Client: I have a nanobody designed against a colicin immunity protein from the Rhizobium/Agrobacterium group. How does it sit?

Target: MSIYGHWEVHVDAEDFFRMKRISITPDAAVEVCRLATERGLLISRIEGGLGDARGFESRLDCIWDGDDPPVDCHRMHQNNFHAATYVREKAGSHNAFVILAVPFDRTG

Starting design: DVQLVESGGGVVQPGGSLRLSCVASGYIFSHISFGWYRQAPGKEREKVAHIAIDGSTRYADSAKGRFTISRDESKNTVYLQMNSLRPEDTAAYYCRAWPAFTFEYYWGQGTLVTVSS

Structure prediction before any mutation:
């Protein structure tokens, strides 16, 4: 449905926390969702797709919406756990993900 | 920009039903995920129901079994069917749209629901 240009899919979850709006591998995306809680971040959107040497195609069958801030720590943890679960479920058919995360305790 | 117009709010007795409508324009309807939110005076806005682009739905615990979110692509409209209404459901109800691939979401103006004897 939507095509991004050619770019590298990042394998390292730490690249997500330094850079925004990057494509990451399924394993990195799961790690981001799990690490977000200790970083005080609420996963708000996940978009997955298919990437190869020609580019990255974002897929409509891999769009996930999370909770909205502000939430308490318990809800942040539940939300981010569900986000990780979603990535795992979609990883068999999608090889790259873009994640949006926001501070859990304030409207941004 | 996505524009959202809610309607269908009103005053009902406890145990009654209402159907809220949200007409969306400005983006391909089938590429939008939608939610219904509500805010009672003095309280935080809370998500009530959500419908994903793939058609799957989620509900807040307070809404499960009583409320149903649905959509009609031919009318560019999202619905919230509210049954077995309680005084605690009294709030302004808002439609929210989050289009795919935009990382921005949009709110409607709200429609007021009052449940009272």
């Amino acid at each position: 449905m939507s095509i991004y240009g050619h770019w590298e899919v990042h394998v390292d979850a730490e690249d997500f926390f330094r850079m925004k709006r990057i494509s990451i591998t399924p394993d990195a995306a799961v790690e981001v969702c799990r690490l977000a809680t200790e970083r005080g971040l609420l996963i708000s959107r996940i978009e997955g797709g298919l990437g190869d040497a020609r580019g990255f195609e974002s897929r409509l069958d891999c769009i996930w919406d999370g909770d909205d801030p502000p939430v308490d720590c318990h809800r942040m943890h539940q939300n981010n756990f569900h986000a990780a679960t979603y990535v795992r479920e979609k990883a068999g058919s999608h090889n790259a993900f873009v994640i949006l995360a926001v501070p859990f305790d304030r409207t941004g | 920009d996505v524009q959202l117009v809610e309607s269908g709010g009103g005053v009902v007795q406890p145990g009654g039903s209402l159907r809220l409508s949200c007409v969306a324009s400005g983006y391909i309807f089938s590429h939008i995920s939608f939610g219904w939110y509500r805010q009672a005076p003095g309280k935080e806005r809370e998500k009530v129901a959500h419908i994903a682009i793939d058609g799957s739905t989620r509900y807040a615990d307070s809404a499960k079994g009583r409320f149903t979110i649905s959509r009609d692509e031919s009318k560019n409209t999202v619905y919230l069917q509210m049954n077995s209404l309680r005084p605690e459901d009294t709030a302004a109800y808002y439609c929210r749209a989050w289009p795919a691939f935009t990382f921005e979401y949009y709110w409607g103006q709200g429609t007021l629901v009052t449940v009272s004897s």

Consultant: Every structure and binding outcome here is predicted, not measured. Numbering runs sequentially along each chain, without an antibody scheme.

The binder's S33 in CDR1 and H50 in CDR2 hydrogen-bond to target D65, whose backbone is held by R58 in CDR2. Framework Y37 hydrogen-bonds to target D68, which also forms a salt bridge with R96 in CDR3. The binder's H31, I53 and F101 gather around target L60, a loop residue. Along CDR3, the backbones of P99 and F101 hydrogen-bond to target strand residues R45 and E47 respectively, while F103 rests against target E47 and V98.

Client: In the first round, which direction does binding move with H50R/W98E?

Consultant: Sharply downward, by prediction. H50 engages target D65, and W98 in CDR3 grazes target R45 and D65, but the variant cannot be placed reliably. Arginine may be too long for the histidine's spot, and glutamate may repel that aspartate; the two effects are not separated.

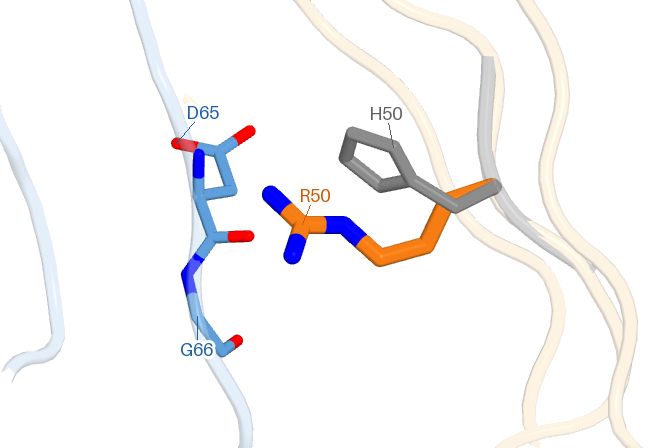
H50R laid onto the earlier design's pose near target D65 and G66, with the old side chain gray, the new one orange and target residues blue. Here and below, any dashes link polar atoms that lie close in one sampled model; only those that persist from model to model count as bonds in the text.

Client: If A100Y were the only difference from the starting design, would binding remain the same?

Consultant: No, it is predicted to decrease greatly. A100 in CDR3 lightly brushes target R45, E47, L60 and I63. With tyrosine there is no dependable binding arrangement, which suggests too little room for a ring.

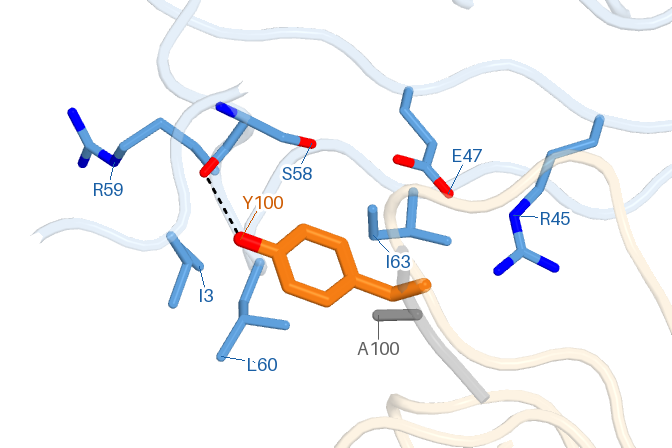
A100Y amid target R45, E47, L60 and I63.

Client: Predict the outcome of I32L on complex formation.

Consultant: Complex formation is predicted to be favored, making this the best design so far. Neither side chain at this CDR1 position keeps contact with the target. Elsewhere, F103 trades target E47 for target I99. An indirect adjustment is possible, but the contacts do not clearly explain the gain.

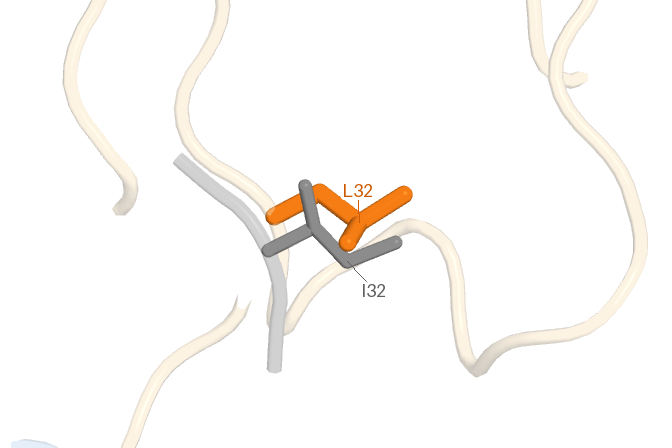
I32L, with no target residue close enough to draw.

Client: On top of I32L, does W98R/E104D improve or worsen binding?

Consultant: It improves predicted binding, and both mutations carry forward. In the I32L design, W98 lies against target S44, R45 and L100, with a backbone hydrogen bond to that R45. R98 instead hydrogen-bonds to target S44 and forms a salt bridge with target D65, plausibly outweighing the like charge of target R45 beside it. Position 104 in CDR3 has no lasting contact either way, so arginine is the likelier contributor, though this round does not isolate it.

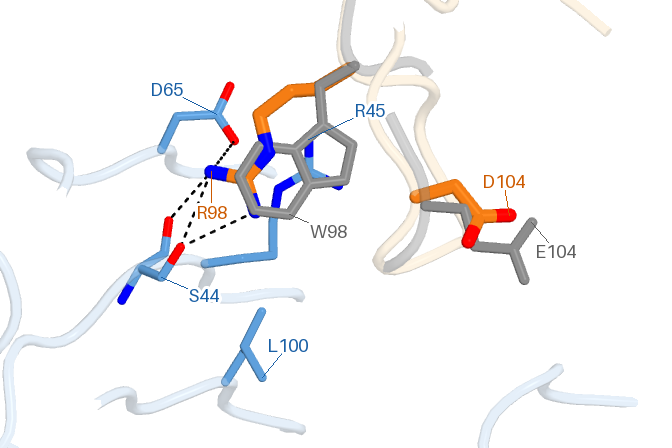
W98R/E104D with target S44, R45, D65 and L100.

Client: With R98T, is binding tightened or loosened?

Consultant: Greatly loosened, by the look of the prediction. Threonine only skims target R45 and D65, apparently too short to replace arginine's bonds to target S44, and without the charge for a salt bridge. The binder's I53 and A100 also lose contact with target I63.

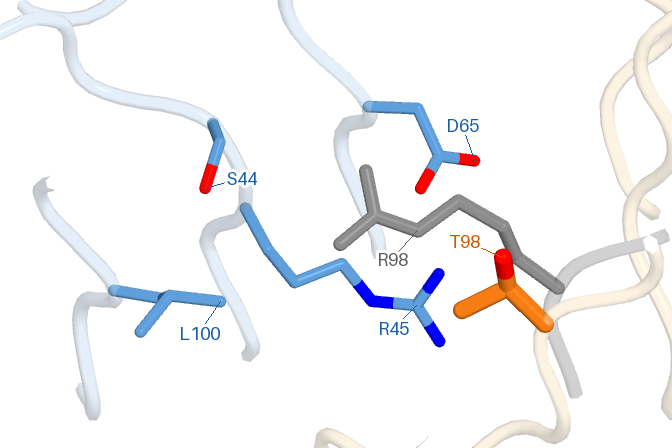
R98T beside target S44, R45, D65 and L100.

Client: Say what F101R/F103Y does to the interaction.

Consultant: It loosens the modelled interaction considerably. F101 lies across target S58, R59 and L60; arginine keeps the backbone bond to target E47 but exchanges that packing for hydrogen bonds to target S58. F103 touches target Y4, R45 and L100, while tyrosine retains only the last. The new polar bonds seem a poor substitute for well-seated rings.

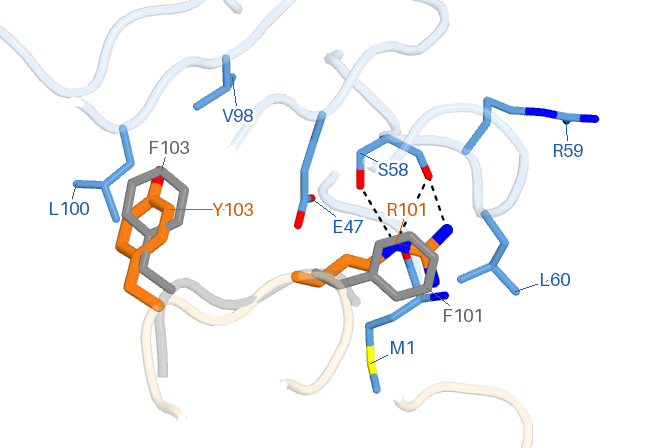
F101R/F103Y with target E47, S58, R59, L60 and L100.

Client: Which way does binding move with R58N/T102P?

Consultant: Far downward, in the prediction. R58 bonds to the backbone of target D65, while T102 in CDR3 has only glancing contact with target I3, R45 and E47. The variant's placement is uncertain. Asparagine may lack reach, or proline may distort the loop between the two phenylalanines.

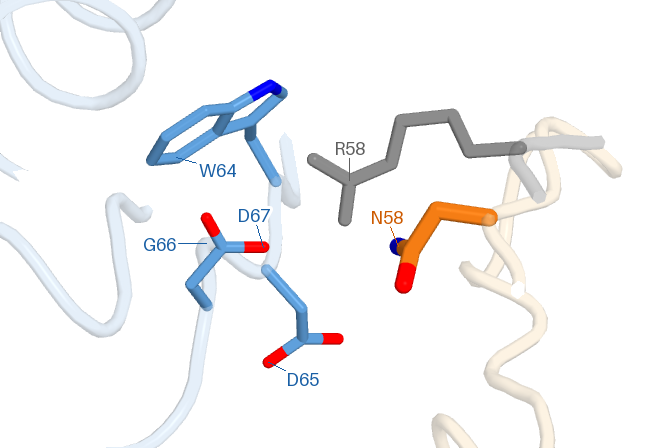
R58N near target W64, D65, G66 and D67.

Client: If only P99T/A100F were added to the best design so far, would binding stay the same?

Consultant: No, a large decrease is expected. P99 makes a backbone bond to target R45, and A100 now nestles against target I63. No convincing complex emerges for the variant. Phenylalanine may crowd the site as tyrosine seems to, and losing proline may relax the loop's shape.

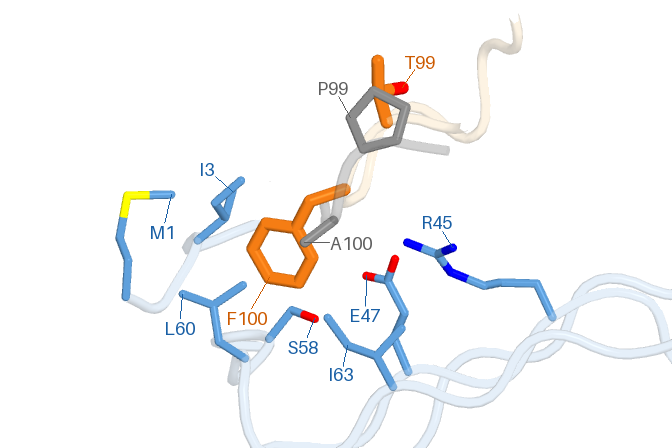
P99T/A100F among target R45, E47, L60 and I63.

Client: What is the forecast for complex formation with H50K/A100N?

Consultant: It is predicted to be strongly disfavored. The mutations replace the histidine bonded to target D65 and the alanine against target I63, leaving no trustworthy arrangement to inspect. Positive charge may not replace histidine's geometry, and asparagine may be too large or polar for alanine's niche.

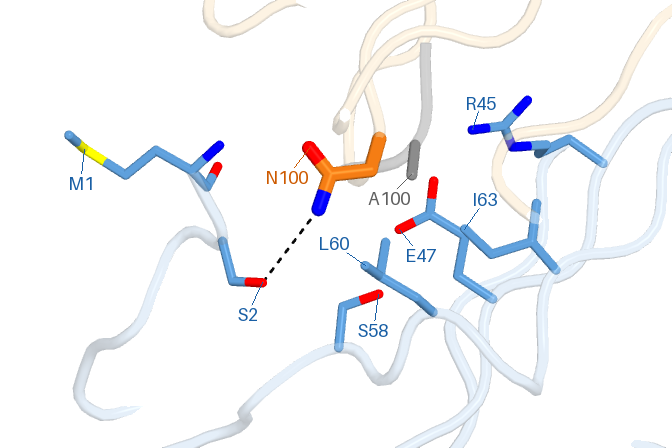
A100N near target R45, E47, L60 and I63.

Client: Can you tell me whether S33R improves or worsens binding?

Consultant: It worsens predicted binding severely. Serine hydrogen-bonds to target D65, whereas the arginine variant finds no clear seat. Although its charge looks suitable, that aspartate already has the binder's H50 and R98 around it, so another long side chain probably does not fit.

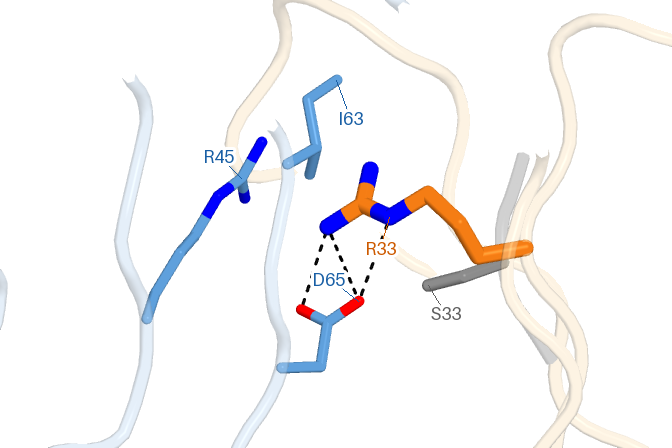
S33R with target R45, I63 and D65.

Client: Does R58P tighten or loosen binding?

Consultant: It loosens it, as modelled, though less drastically than S33R. Proline cannot donate arginine's hydrogen bond to the backbone of target D65, and R98 loses its packing against that residue. A new backbone bond from T102 to target R45 apparently does not compensate.

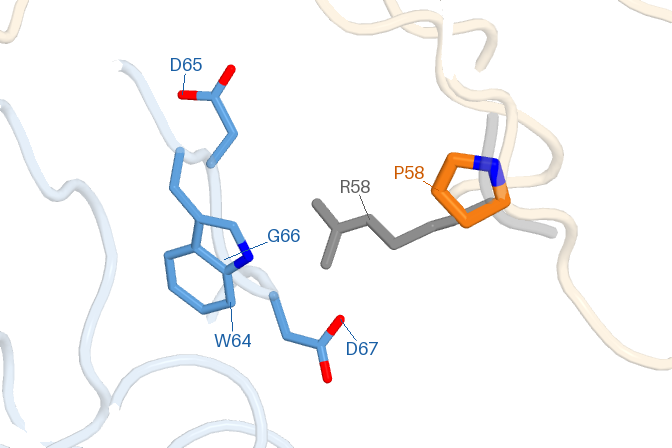
R58P beside target W64, D65, G66 and D67.

Client: What does R58N/P99G do to the interaction?

Consultant: It is predicted to loosen it greatly. N58 loses the bond to target D65. G99 keeps the backbone bond to target R45, but neighboring R98 and A100 lose packing against target D65 and I63, perhaps because glycine makes the loop more flexible. New contacts, including a salt bridge from framework K47 to target D67, do not rescue it.

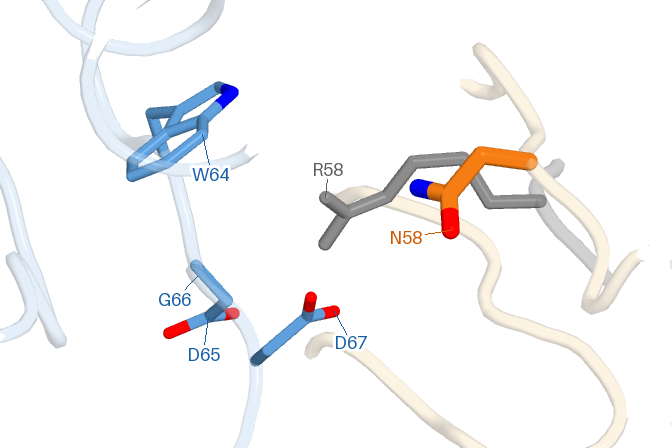
R58N alongside target W64, D65, G66 and D67.

Client: In which direction does H31Y/R98W take binding?

Consultant: Steeply downward, by prediction. Tyrosine at position 31 in CDR1 touches target L60 just as histidine does. Tryptophan returns to lying against target S44, R45 and L100, giving up the hydrogen bonds to target S44 and the salt bridge to target D65. That loss is the likelier cause, though tyrosine may contribute.

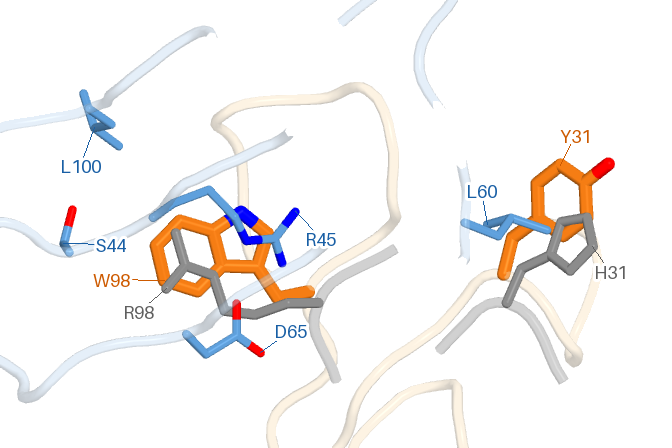
H31Y/R98W with target S44, R45, L60, D65 and L100.

Client: Would binding hold steady if F101S/F103L were the only change?

Consultant: No, it is expected to fall a long way. Serine preserves the backbone bond to target E47 but loses the ring's contacts with target S58, R59 and L60. Leucine keeps target L100 while losing target Y4 and R45. Again, broad nonpolar surface seems to matter at one or both positions.

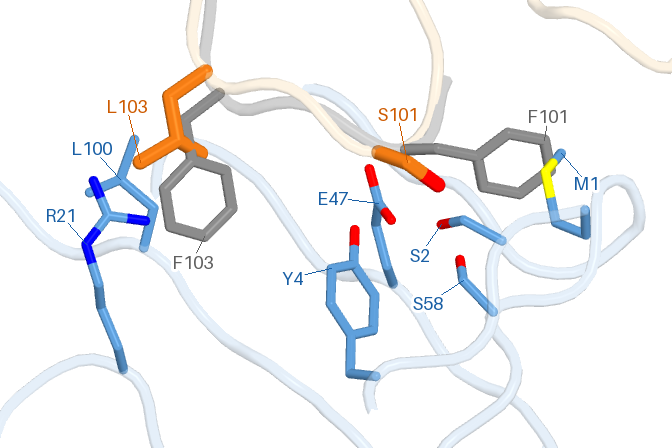
F101S/F103L near target Y4, E47, S58 and L100.

Client: Predict how R58K/R98W affects complex formation.

Consultant: Complex formation is predicted to be heavily disfavored. Lysine only grazes target D65, where R58 bonds to the backbone, and tryptophan again replaces the polar network of R98 with packing. A100 also loses target I63. Both mutations remove bonds to the same aspartate, so this round alone cannot divide the blame.

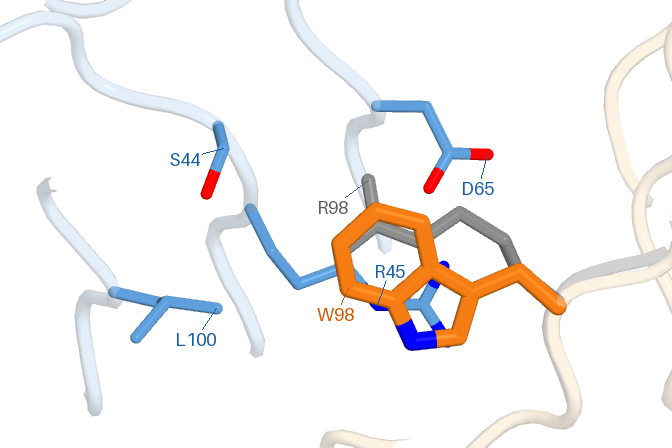
R98W beside target S44, R45, D65 and L100.

Client: Is binding better or worse with I53W/R58Q?

Consultant: Much worse, as computed. I53 in CDR2 fits against target L60 and I63, and R58 holds the backbone of target D65. The variant's position is too uncertain to assign contacts. Tryptophan could overfill that hydrophobic patch, but glutamine's share is unknown.

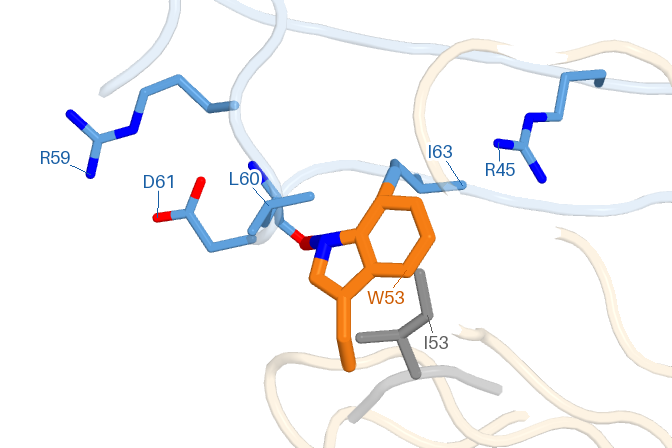
I53W near target R45, R59, L60, D61 and I63.

Client: With R58K/Y105S, is binding tightened or loosened?

Consultant: Tightened, according to the prediction, and this becomes the best design so far. Lysine gives up the bond to target D65, and neither tyrosine nor serine at position 105 in CDR3 has a persistent target contact. F103 gains target I99, but the contacts explain little. Since K58 is tolerated here, tryptophan looks the likelier problem in R58K/R98W.

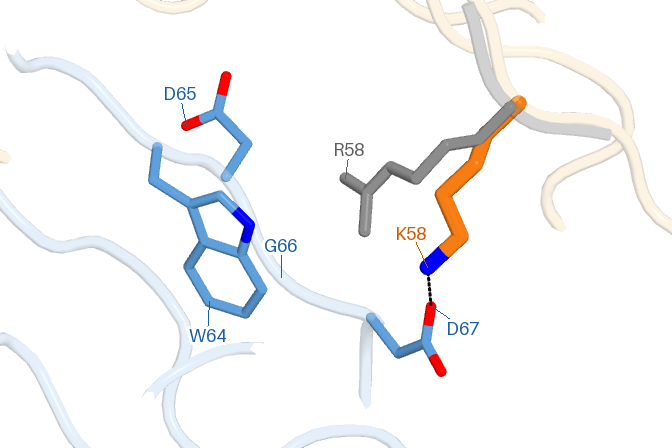
R58K near target W64, D65, G66 and D67.

Client: Say what R98M does to that design's interaction with the target.

Consultant: It loosens the predicted interaction markedly. Methionine makes a backbone bond to target R45 but loses the bonds to target S44 and the salt bridge to target D65. K58 picks up that aspartate's backbone without making up the difference. A long side chain alone seems insufficient without arginine's charged, hydrogen-bonding tip.

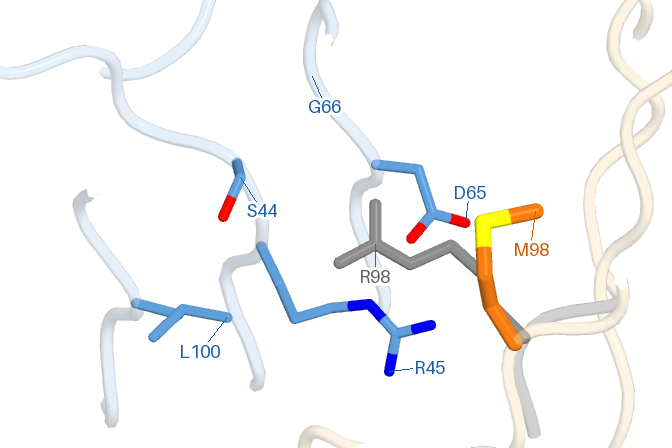
R98M with target S44, R45, D65, G66 and L100.

Client: Which design comes out best overall?

Consultant: The one carrying I32L/R58K/W98R/E104D/Y105S. It is predicted to bind far better than the start, and its interface is modelled with confidence.

Final design: DVQLVESGGGVVQPGGSLRLSCVASGYIFSHLSFGWYRQAPGKEREKVAHIAIDGSTKYADSAKGRFTISRDESKNTVYLQMNSLRPEDTAAYYCRARPAFTFDSYWGQGTLVTVSS

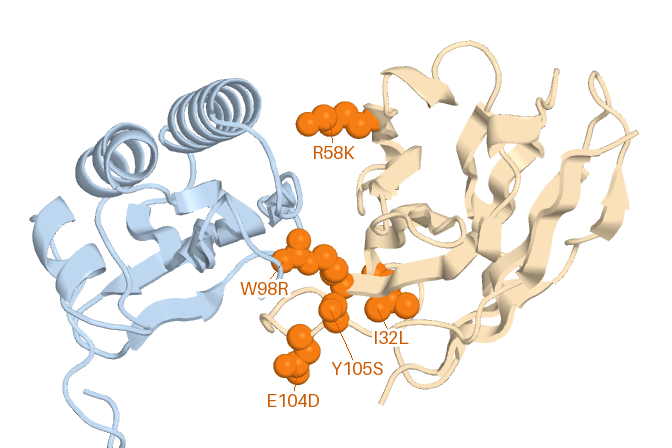
The whole final complex, with the target pale blue, the binder pale orange and side chains that differ from the start as orange spheres.

Client: So what does this target want from a binder?

Consultant: The predictions favor well-fitted polar partners for two aspartates. Target D65 takes a small serine at binder position 33, histidine at 50 and arginine at 98, which also reaches target S44. Target D68 is met by Y37, K47 and R96, although no round changes those.

They also favor nonpolar packing alongside: I53 against target L60 and I63, a small A100 against target I63, F101 across target S58 to L60, and F103 on target R45 and V98 to L100. The backbones of P99 and F101 tie CDR3 to target R45 and E47. The binder's L32, K58, D104 and S105 belong to the favored design without steady target contacts, and only L32 is tested alone.

They argue against bulk at 33 or 100, proline at 58, and replacing arginine at 98. On the less direct evidence of paired mutations, they also discourage swapping H50 for a longer basic residue, enlarging I53, removing proline at 99 or adding it at 102, and giving up the two phenylalanines.